Notebook: changes to a 63-residue minibinder against a bacterial SgcJ/EcaC family oxidoreductase

The target was a bacterial SgcJ/EcaC family oxidoreductase; the chain used may be one domain of it.

Target sequence: MSTLTKQVEGQLDRWFAALKTCDPAKVTDLYAEDAILLSTLKGDVKKGHGKIHAYFKGAFLPMHPIGKAVEEHTRVIGGTAVNSGLYSFKIDGKDGKRATVQARYTFVYQWLGNDWKIVEHHSSLNPEG

Starting binder sequence: LKNKGGEYEDMTEEELLELAMEYFRDAEEIGDEGESEWDLFIAMAILQVLRKKIRESRARQAQ

Here is the predicted structure of the unmutated complex.
Amino acid sequence: MSTLTKQVEGQLDRWFAALKTCDPAKVTDLYAEDAILLSTLKGDVKKGHGKIHAYFKGAFLPMHPIGKAVEEHTRVIGGTAVNSGLYSFKIDGKDGKRATVQARYTFVYQWLGNDWKIVEHHSSLNPEG
Amino acid sequence: LKNKGGEYEDMTEEELLELAMEYFRDAEEIGDEGESEWDLFIAMAILQVLRKKIRESRARQAQ
């Protein structure tokens, strides 16, 4: 496993930690300025910090998500890093219950300046749970 | 991590289905903007619990 692969493997943990802050600016800062997010259950494509910030602020962070990786597969391909796998979240229901949701993900990262930034993020619900 | 997530697991199949339908209806009333994705996430989580209960019931019948 290369040094670059190890650096990228930590990026998902940074994303989970940012979610825990419930601060949409901290989550959005992990994404490149022109990043694309395809969220789990809405059909619109979210391009750029404005739409990504609005998504986390209005849709995802209100659920108080606590996430963890279930399975990760990281590859470095010509200066681009890809991590694909499964993550799960515990989220708040509106009835005072918490639910667990498992989803399939792909994160694509690029090294921009001195940090890895998310340039693409695709999330889909895992129907098997 | 709280045990409140386990409360869905305690519900009957009929109760889970009705609750998921309620969340779907709420999501439709909110529309494409705003917090409708929250309702959709919960509805899908409830349906996953329902599916699991059905599979477990079938496994018990196969014994």
């Amino acid at each position: 496993m290369s040094t670059l692969t190890k650096q990228v493997e930590g990026q998902l943990d940074r994303w989970f930690a940012a979610l825990k802050t419930c601060d949409p600016a901290k989550v959005t800062d992990l994404y490149a300025e022109d990043a694309i997010l395809l969220s789990t259950l809405k059909g619109d494509v979210k391009k750029g910090h404005g739409k990504i910030h609005a998504y986390f602020k209005g849709a995802f962070l209100p659920m108080h998500p606590i996430g963890k990786a279930v399975e990760e597969h990281t590859r470095v391909i010509g200066g681009t890093a890809v991590n694909s796998g499964l993550y799960s979240f515990k989220i708040d229901g509106k009835d005072g219950k918490r639910a667990t949701v498992q989803a399939r993900y792909t994160f694509v990262y690029q090294w921009l300046g001195n940090d890895w930034k998310i340039v693409e993020h695709h999330s889909s619900l895992n129907p098997e749970g | 991590l709280k045990n409140k997530g386990g409360e869905y697991e305690d519900m009957t199949e009929e109760e889970l289905l009705e609750l998921a339908m309620e969340y779907f209806r709420d999501a439709e009333e909110i529309g494409d903007e705003g917090e409708s994705e929250w309702d959709l996430f919960i509805a899908m989580a409830i349906l996953q619990v329902l599916r699991k209960k059905i599979r477990e019931s079938r496994a018990r019948q196969a014994q």

Every structure and every outcome below was computed, a judgment of how good the interface looked to a model, and no experiment stands behind any of them.

The starting binder used a loop near its front end and two helices. Its second helix did most of the work. F41 was buried among the target's T40, L41, F60, M63, I91 and V101, with I42 beside it on I91 and G93, and M44 on L41 and L125. Around that greasy center lay polar contacts: E37 bonded to the target's S39, D39 formed a salt bridge with K94, and Q48 and R51 bonded to the backbone of N126 and P127. W38 covered P62 and M63. From the loop, Y8 bonded to the target's D95 and rested on K97 and A99. From the first helix, Y23 bonded to the backbone of K94.

Each round was compared with the reference, meaning the best design so far.

1. Round 1 made two changes, Y8F in the loop and L19Y in the first helix. For the binder carrying both, association with the target was predicted to be disfavored relative to the reference, which stayed as it was. Y8 had bonded to the target's D95 and lain against D95, K97 and A99, while L19 only grazed D95. The variant gave no pose reliable enough to show its new contacts. Phenylalanine keeps the ring but has no hydroxyl, so losing the bond to D95 may have hurt; L19Y could share the blame.

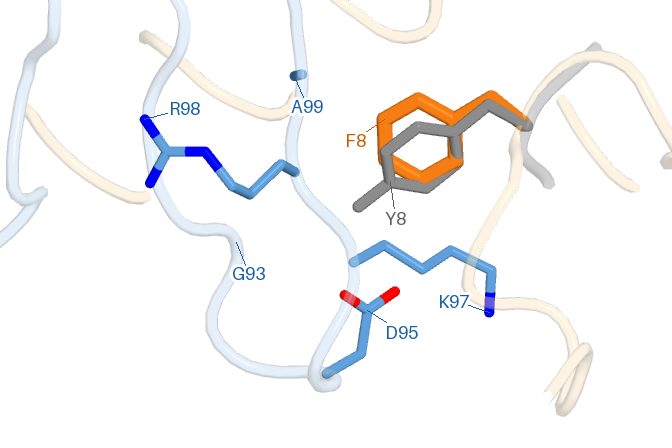
Close-up of Y8F laid onto the earlier design's pose, with the old side chain in gray, the new one in orange and the target's G93, D95, K97, R98 and A99 in blue. Throughout, dashed lines are the polar contacts of just the one model drawn; a bond that most other predictions lack is treated as absent in the text.

2. Round 2 made the changes L40A and R51E, both in the second helix. With them, the complex with the target was predicted to form less readily, and the reference was kept. L40 had rested on the target's L41, and R51 had bonded to the backbone of P127. Again the model settled on no trustworthy pose, so the replacements' contacts are unknown. One change trimmed a greasy side chain and the other reversed a charge; either might have been responsible.

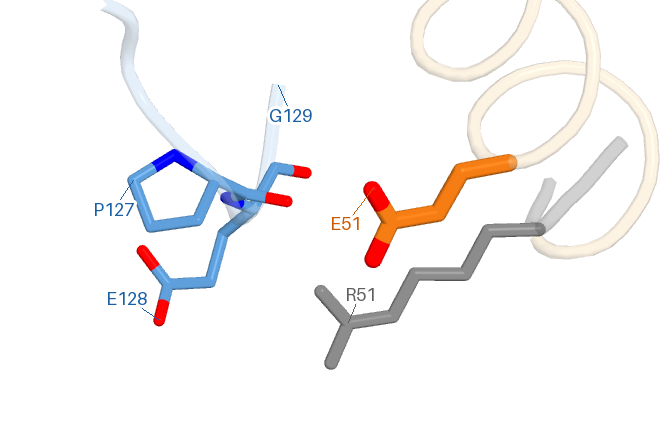
Close-up of R51E, with the target's P127, E128 and G129.

3. Round 3 made three changes: L19A in the first helix, and I42M and R51S in the second. Their predicted outcome for engagement of the target was an improvement, and all three were carried into the new reference. M42 kept the contacts I42 had made with the target's I91 and G93 and added M63. A19 made no lasting contact, and S51 only brushed P127, where R51 had bonded. The loop drew closer, with backbone bonds from G5 to K97 and from G6 and Y8 to R98. In exchange, E37 let go of L41 and W38 lost its bond to the backbone of D92. Methionine's longer side chain may have helped by reaching M63, but this round could not separate the three changes.

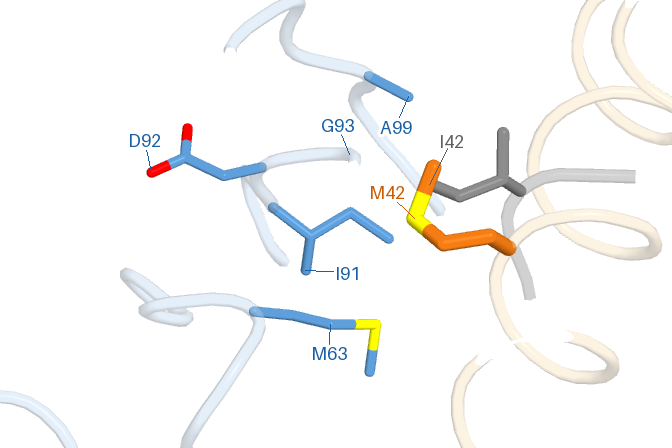
Close-up of I42M, with the target's M63, I91, D92, G93 and A99.

4. Round 4 made the changes N3K and G5S, both in the front loop. N3K with G5S: no real change in predicted binding, so the reference stood. N3 had only skimmed the target's D95 and K97, and K3 touched nothing steadily. G5 had bonded through its backbone to K97; S5 merely grazed that residue. The contacts given up were few, which may be why the pair made so little difference.

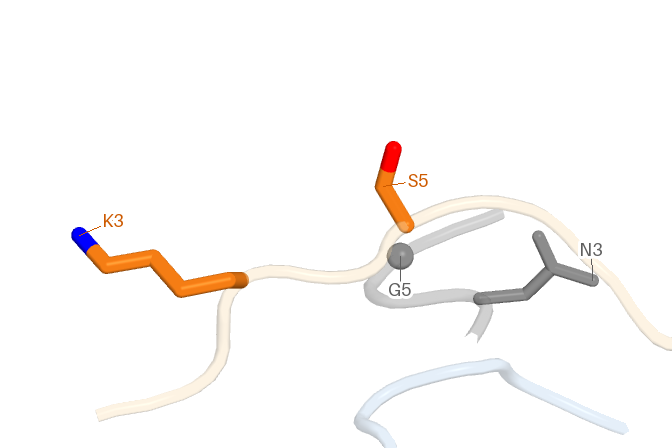
Close-up of N3K and G5S, with the old binder laid onto the new pose and no target residue close enough to be drawn.

5. Round 5 made one change, M42I, in the second helix. The M42I variant was predicted to engage the target less strongly than the reference did, and it was not kept. M42 had rested on the target's M63, I91 and G93; I42 held only G93. E37 regained contact with L41 and bonded to the backbone of L41 and K42, while E9 lost its bond to the backbone of T100. Isoleucine is shorter than methionine, so it probably covered less of the greasy surface. With nothing else altered, the predicted loss belongs to this change.

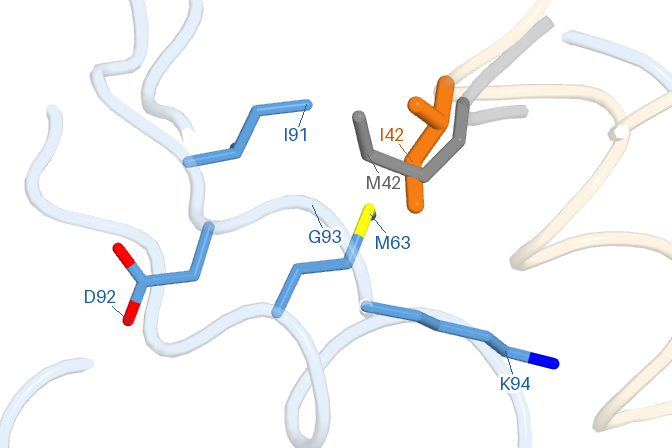
Close-up of M42I, with the target's M63, I91, D92, G93 and K94.

6. Round 6 made three changes: Y8E in the loop, and E33K and G34S at the start of the second helix. Under this set, binding to the target was predicted to be worse, and the reference remained. Y8 had bonded to the target's D95, rested on K97, R98 and A99, and paired backbone to backbone with R98. E33 had sat near D44, a residue of the same charge, and G34 had just met G58 and A59. No dependable pose came out for the variant. A negative side chain at position 8 would probably suit D95 poorly, though the three changes were never tested apart.

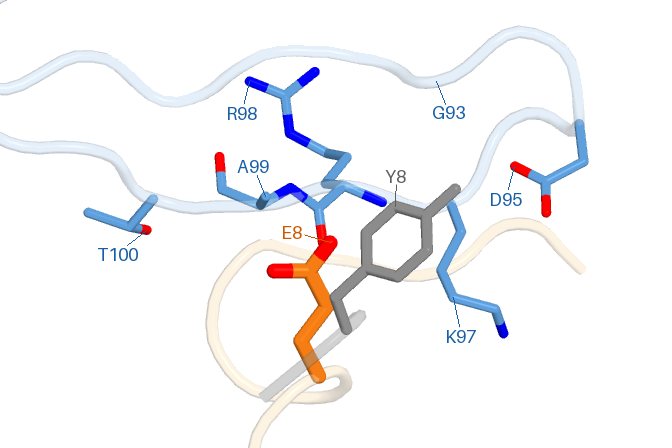
Close-up of Y8E laid onto the earlier design's pose, with the target's G93, D95, K97, R98, A99 and T100.

7. Round 7 made one change, W38G, in the second helix. For the binder carrying it, association with the target was predicted to be favored over the reference, and G38 was carried forward. W38 had covered the target's P62, M63 and K94; G38 barely met A59 and M63. Meanwhile D26 formed a salt bridge with K94, and L40 came to rest on K42. Removing the bulky ring may have made room for these contacts, although the contacts alone do not settle why so large a side chain was better absent.

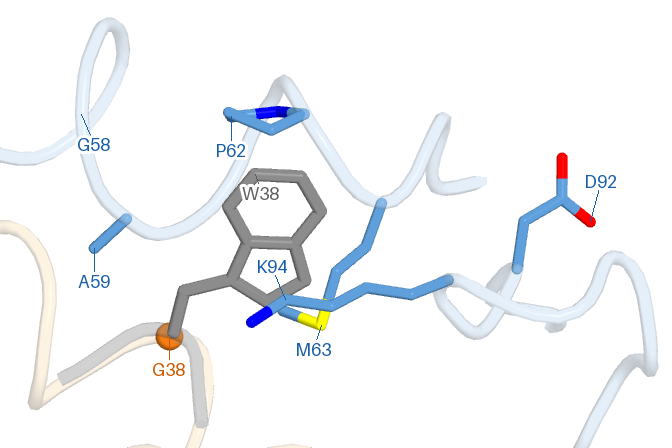
Close-up of W38G, with the target's G58, A59, P62, M63, D92 and K94.

8. Round 8 made one change, E37Q, in the second helix. With it, the complex was predicted to form less readily, and the reference was retained. E37 had bonded to the target's S39, formed a salt bridge with K46 and rested on K42 and Y55, despite the like charge of D44 nearby. Q37 kept the packing and a hydrogen bond to K46, but lost S39. Contacts from S36 and L40 to K42, and from F41 to L41, also went. Glutamine has no charge to offer K46, a likely part of the cost.

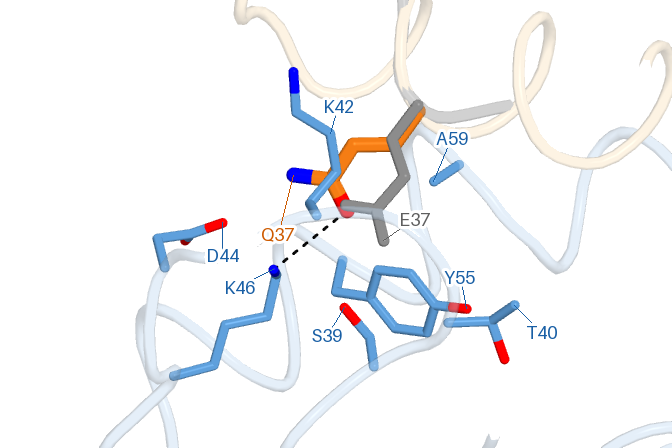
Close-up of E37Q, with the target's S39, T40, K42, D44, K46, Y55 and A59.

9. Round 9 made three changes: Y23T in the first helix, and G38Q and Q48Y in the second. Their predicted outcome for engagement of the target was a loss, and none was kept. Y23 had rested on the target's K94 and bonded to its backbone; T23 reached nothing steadily. Q38 did gain packing on A59 and M63. Y48 stayed on G129 but gave up V101 and the bonds to the backbone of Q102 and N126. The D26 salt bridge with K94 and the contacts of S36 and L40 with K42 disappeared too. Threonine is probably too small to replace tyrosine at position 23, but the shares of the three changes are unknown.

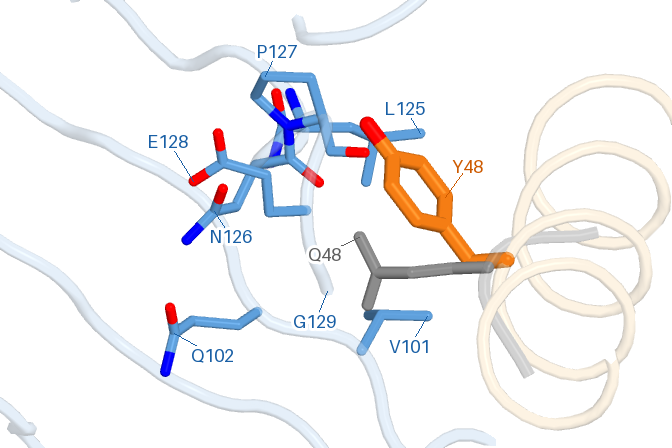
Close-up of Q48Y, with the target's V101, Q102, L125, N126, P127, E128 and G129.

10. Round 10 made one change, M42I, this time on the reference that carried G38. M42I: a worse binder again, by prediction, and M42 stayed. M42 had touched the target's M63, I91, D92 and G93, and I42 kept only M63 and G93. Farther off, E9 lost its bond to the backbone of T100, D26 its salt bridge with K94, and Q48 its bond to the backbone of Q102. As before, the shorter side chain likely covered the target less fully.

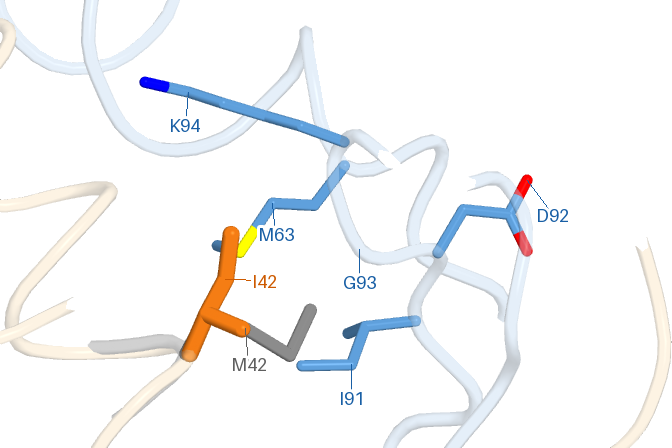
Close-up of M42I on the later reference, with the target's M63, I91, D92, G93 and K94.

11. Round 11 made the changes G5W and Y8H, both in the loop. The variant was predicted to engage the target far less strongly than the reference did, and it was dropped. W5 rested on the target's D92, G96 and K97, where G5 had offered only a backbone bond to K97. H8 still bonded to D95 and touched K97 and R98, but lost A99 and the backbone pairing with R98. Y23 gained contact with D95, while L40 left K42 and M42 left M63. So many contacts survived or appeared that they do not explain the size of the loss, nor which change caused it.

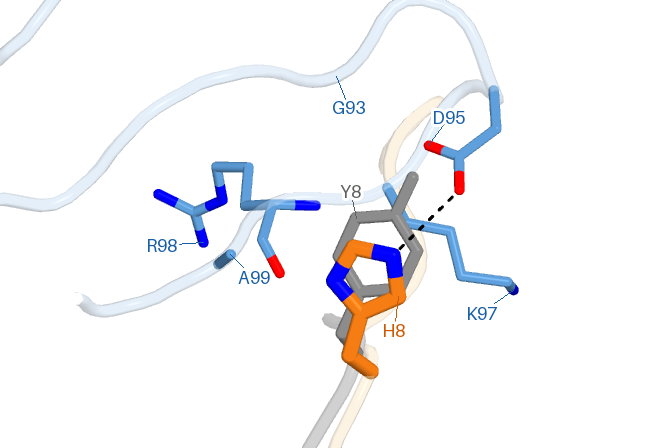
Close-up of Y8H, with the target's G93, D95, K97, R98 and A99.

12. Round 12 made one change, E37P, in the second helix. Under E37P, binding was predicted to be far worse, and the reference stayed. The bond to the target's S39, the salt bridge with K46 and the packing on K42 and Y55 all vanished, leaving P37 just touching L41 and A59. S36 and L40 also lost K42. Proline's side chain has neither charge nor polar group, so it probably could not replace anything glutamate did here.

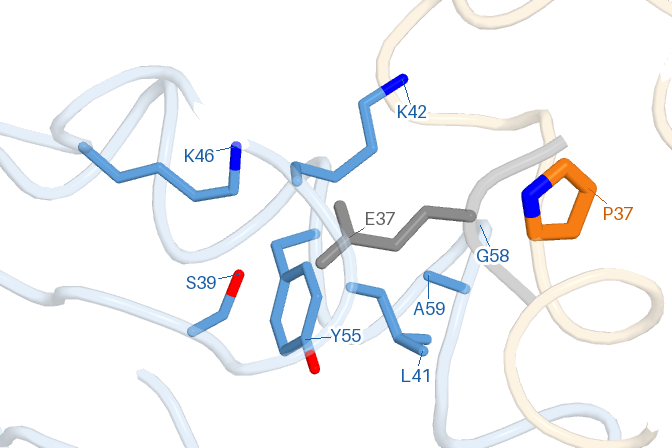
Close-up of E37P, with the target's S39, L41, K42, K46, Y55, G58 and A59.

13. Round 13 made one change, D26Q, in the first helix. For the binder carrying it, association with the target was predicted to be on par with the reference, and D26 was kept. D26 had formed a salt bridge with the target's K94; Q26 met the same lysine through a hydrogen bond. A polar partner for K94 seems to have been enough here, with or without a charge.

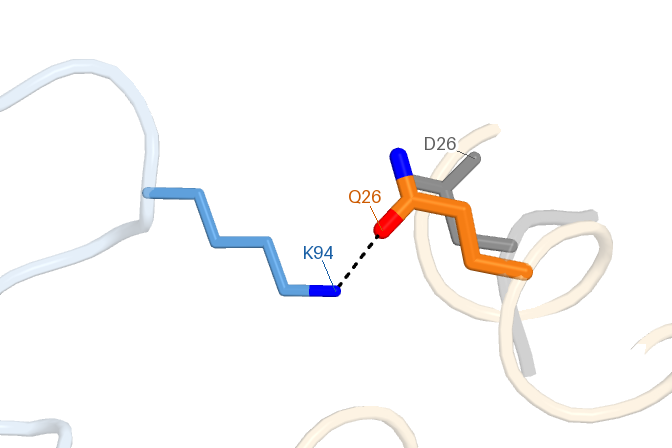
Close-up of D26Q, with the target's K94.

14. Round 14 made three changes: G6P in the loop, and E37Q and L40Y in the second helix. With them, the complex was predicted to form less readily, and none was kept. G6 had paired backbone to backbone with the target's R98, which P6 only grazed. Q37 kept K42 and a bond to K46 but lost S39 and Y55. Y40 held L41 and K42 just as L40 had. Q48 gained Q102 and R55 gained E128, while S36 lost K42. E37Q alone had already been predicted worse on this same reference, so it probably contributed; what the other two did is unresolved.

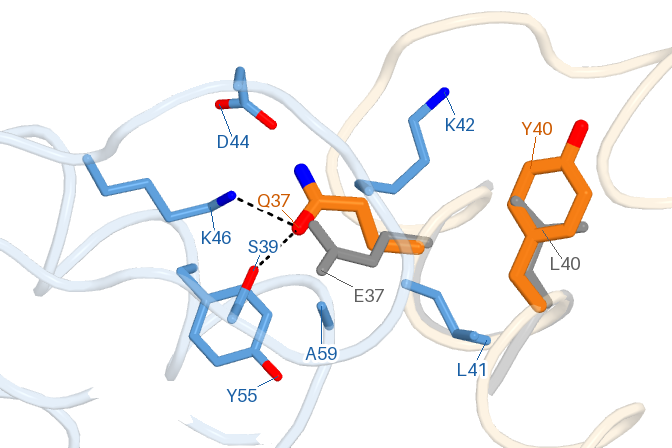
Close-up of E37Q and L40Y, with the target's S39, L41, K42, D44, K46, Y55 and A59.

15. Round 15 made the changes I30T, in the loop between the helices, and V49I, in the second helix. Their predicted outcome for engagement of the target was a large improvement, and both entered the new reference. Position 30 had no steady contact before or after. V49 had only brushed the target's T100, whereas I49 rested on A99. S36 lost its bond to K42. The larger greasy side chain at 49 may have filled the site better, but I30T came with it, and one added contact hardly accounts for so large a gain.

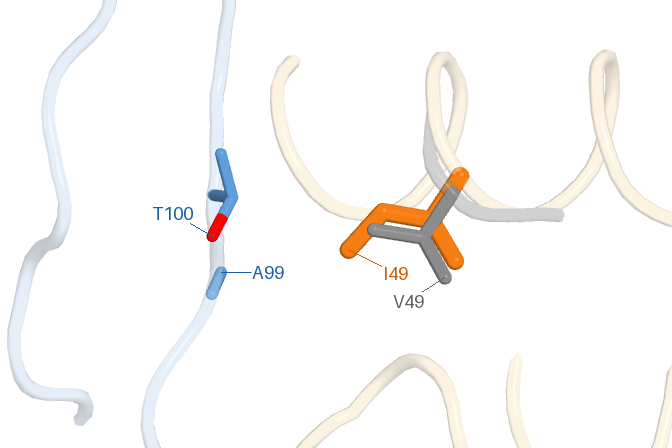
Close-up of V49I, with the target's A99 and T100.

16. Round 16 made the changes Y8E, in the loop, and I49Y, in the second helix. Y8E with I49Y: a far worse binder, by prediction, and the reference held. The modelled binder moved to a different place on the target. E8 touched only N114, and Y49 rested on W111, L112 and G113, so the earlier contacts of Y8 with D95, K97, R98 and A99, and of I49 with A99, were gone. Tyrosine may be too large for the spot beside A99, yet the glutamate could equally have driven the shift.

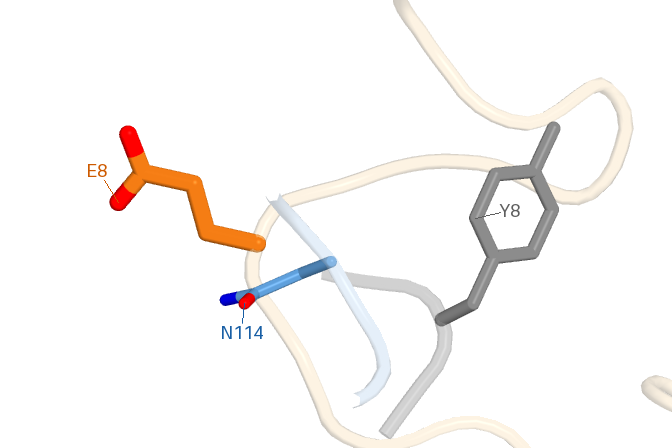
Close-up of Y8E, with the old binder laid onto the new pose and the target's N114.

17. Round 17 made one change, K4H, in the front loop. The variant was predicted to engage the target about as strongly as the reference did, and K4 was left in place. K4 had done no more than graze the target's G96, and H4 made no steady contact. With so little at stake, a neutral result is unsurprising.

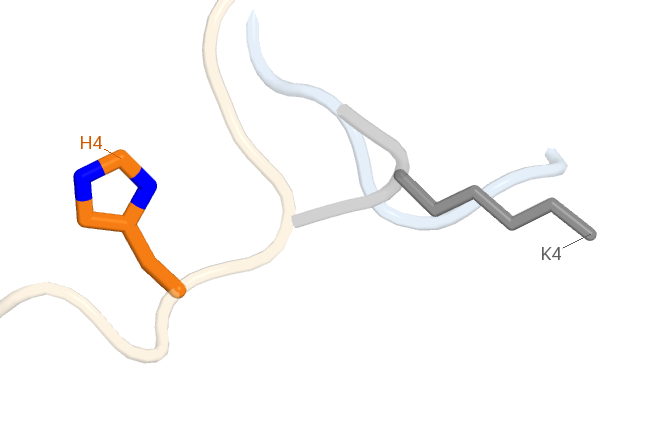
Close-up of K4H, with the old binder laid onto the new pose and no target residue close enough to be drawn.

18. Round 18 made one change, E9Y, in the loop. Under E9Y, binding was predicted to be essentially unaffected, and E9 stayed. E9 had bonded to the backbone of the target's T100, and Y9 held nothing steadily. Elsewhere, Y8 gained packing on G93 and Q48 on Q102, which may have made up for the lost bond.

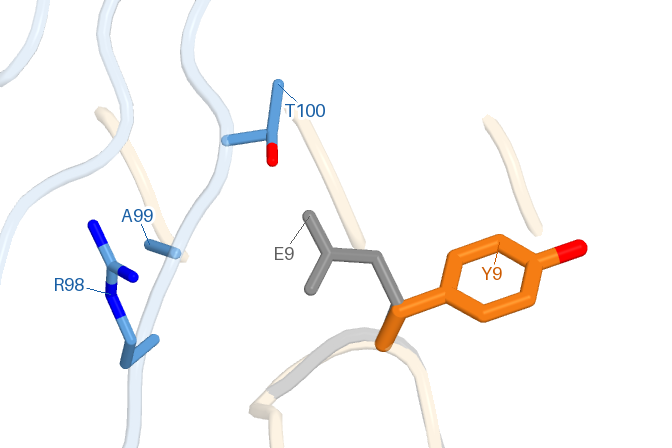
Close-up of E9Y, with the target's R98, A99 and T100.

19. Round 19 made three changes: D26E in the first helix, and G38W and I49V in the second. For the binder carrying them, association with the target was predicted to be disfavored relative to the reference, and none was kept. E26 preserved the salt bridge with the target's K94. W38 regained P62, M63 and K94 and added A59, while V49 only skimmed A99 and T100. E35 gained a salt bridge with K94, S36 a bond to K42, and Q48 packing on V101. The interface had more contacts and still fared worse. The smaller valine may have filled its site less well, but the contacts do not show which change mattered.

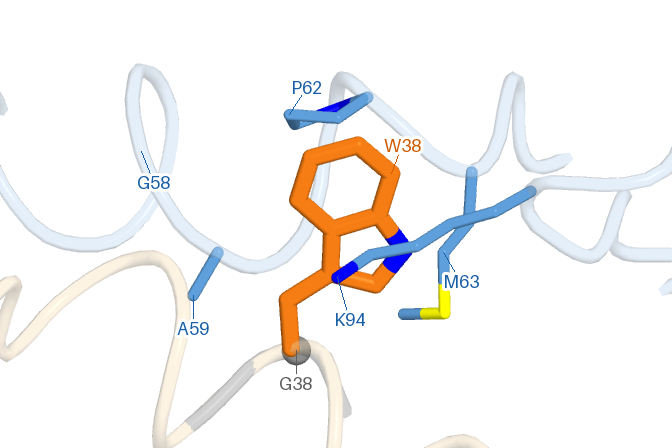
Close-up of G38W, with the target's G58, A59, P62, M63 and K94.

The best design overall was therefore the reference set in round 15. It carried L19A, I30T, W38G, I42M, V49I and R51S, and was predicted to be far better than the starting binder, with a confidently modelled interface.

Final binder sequence: LKNKGGEYEDMTEEELLEAAMEYFRDAEETGDEGESEGDLFMAMAILQILSKKIRESRARQAQ

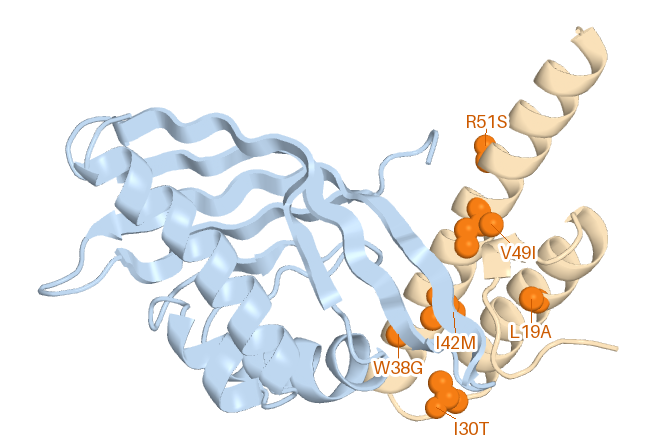
The whole final complex, with the target in pale blue, the binder in pale orange, and the side chains that differ from the start as orange spheres.

What this target wants from a binder, as far as the predictions go, is a greasy helix face with well-placed polar groups around it. At position 42 they favored a long, flexible methionine over the target's M63, I91 and G93; isoleucine did worse both times it was tested alone. F41 filled the neighboring hollow throughout and was never changed.

Position 37 favored glutamate, which met the target's S39 and K46. Glutamine alone was worse and proline far worse, so both charge and reach seem to matter. Position 26 was more forgiving: aspartate and glutamine served about equally well opposite K94.

Position 8 appears to favor tyrosine, which can bond to the target's D95 while resting on K97, R98 and A99. Phenylalanine, histidine and glutamate all appeared in worse variants, though always alongside other changes. Position 49 appears to favor a mid-sized greasy residue, isoleucine, against A99, with the same caution. Keeping Y23, L40 and Q48 is also the safer choice, since they were replaced only in combinations that lost.

The predictions advise against a bulky residue at position 38, where glycine alone beat tryptophan, and against spending effort on positions 3, 4 and 9, where the changes tried made little difference. Above all, they warn against counting contacts: the tryptophan at 38 touched more of the target than glycine did, yet the design without it was favored.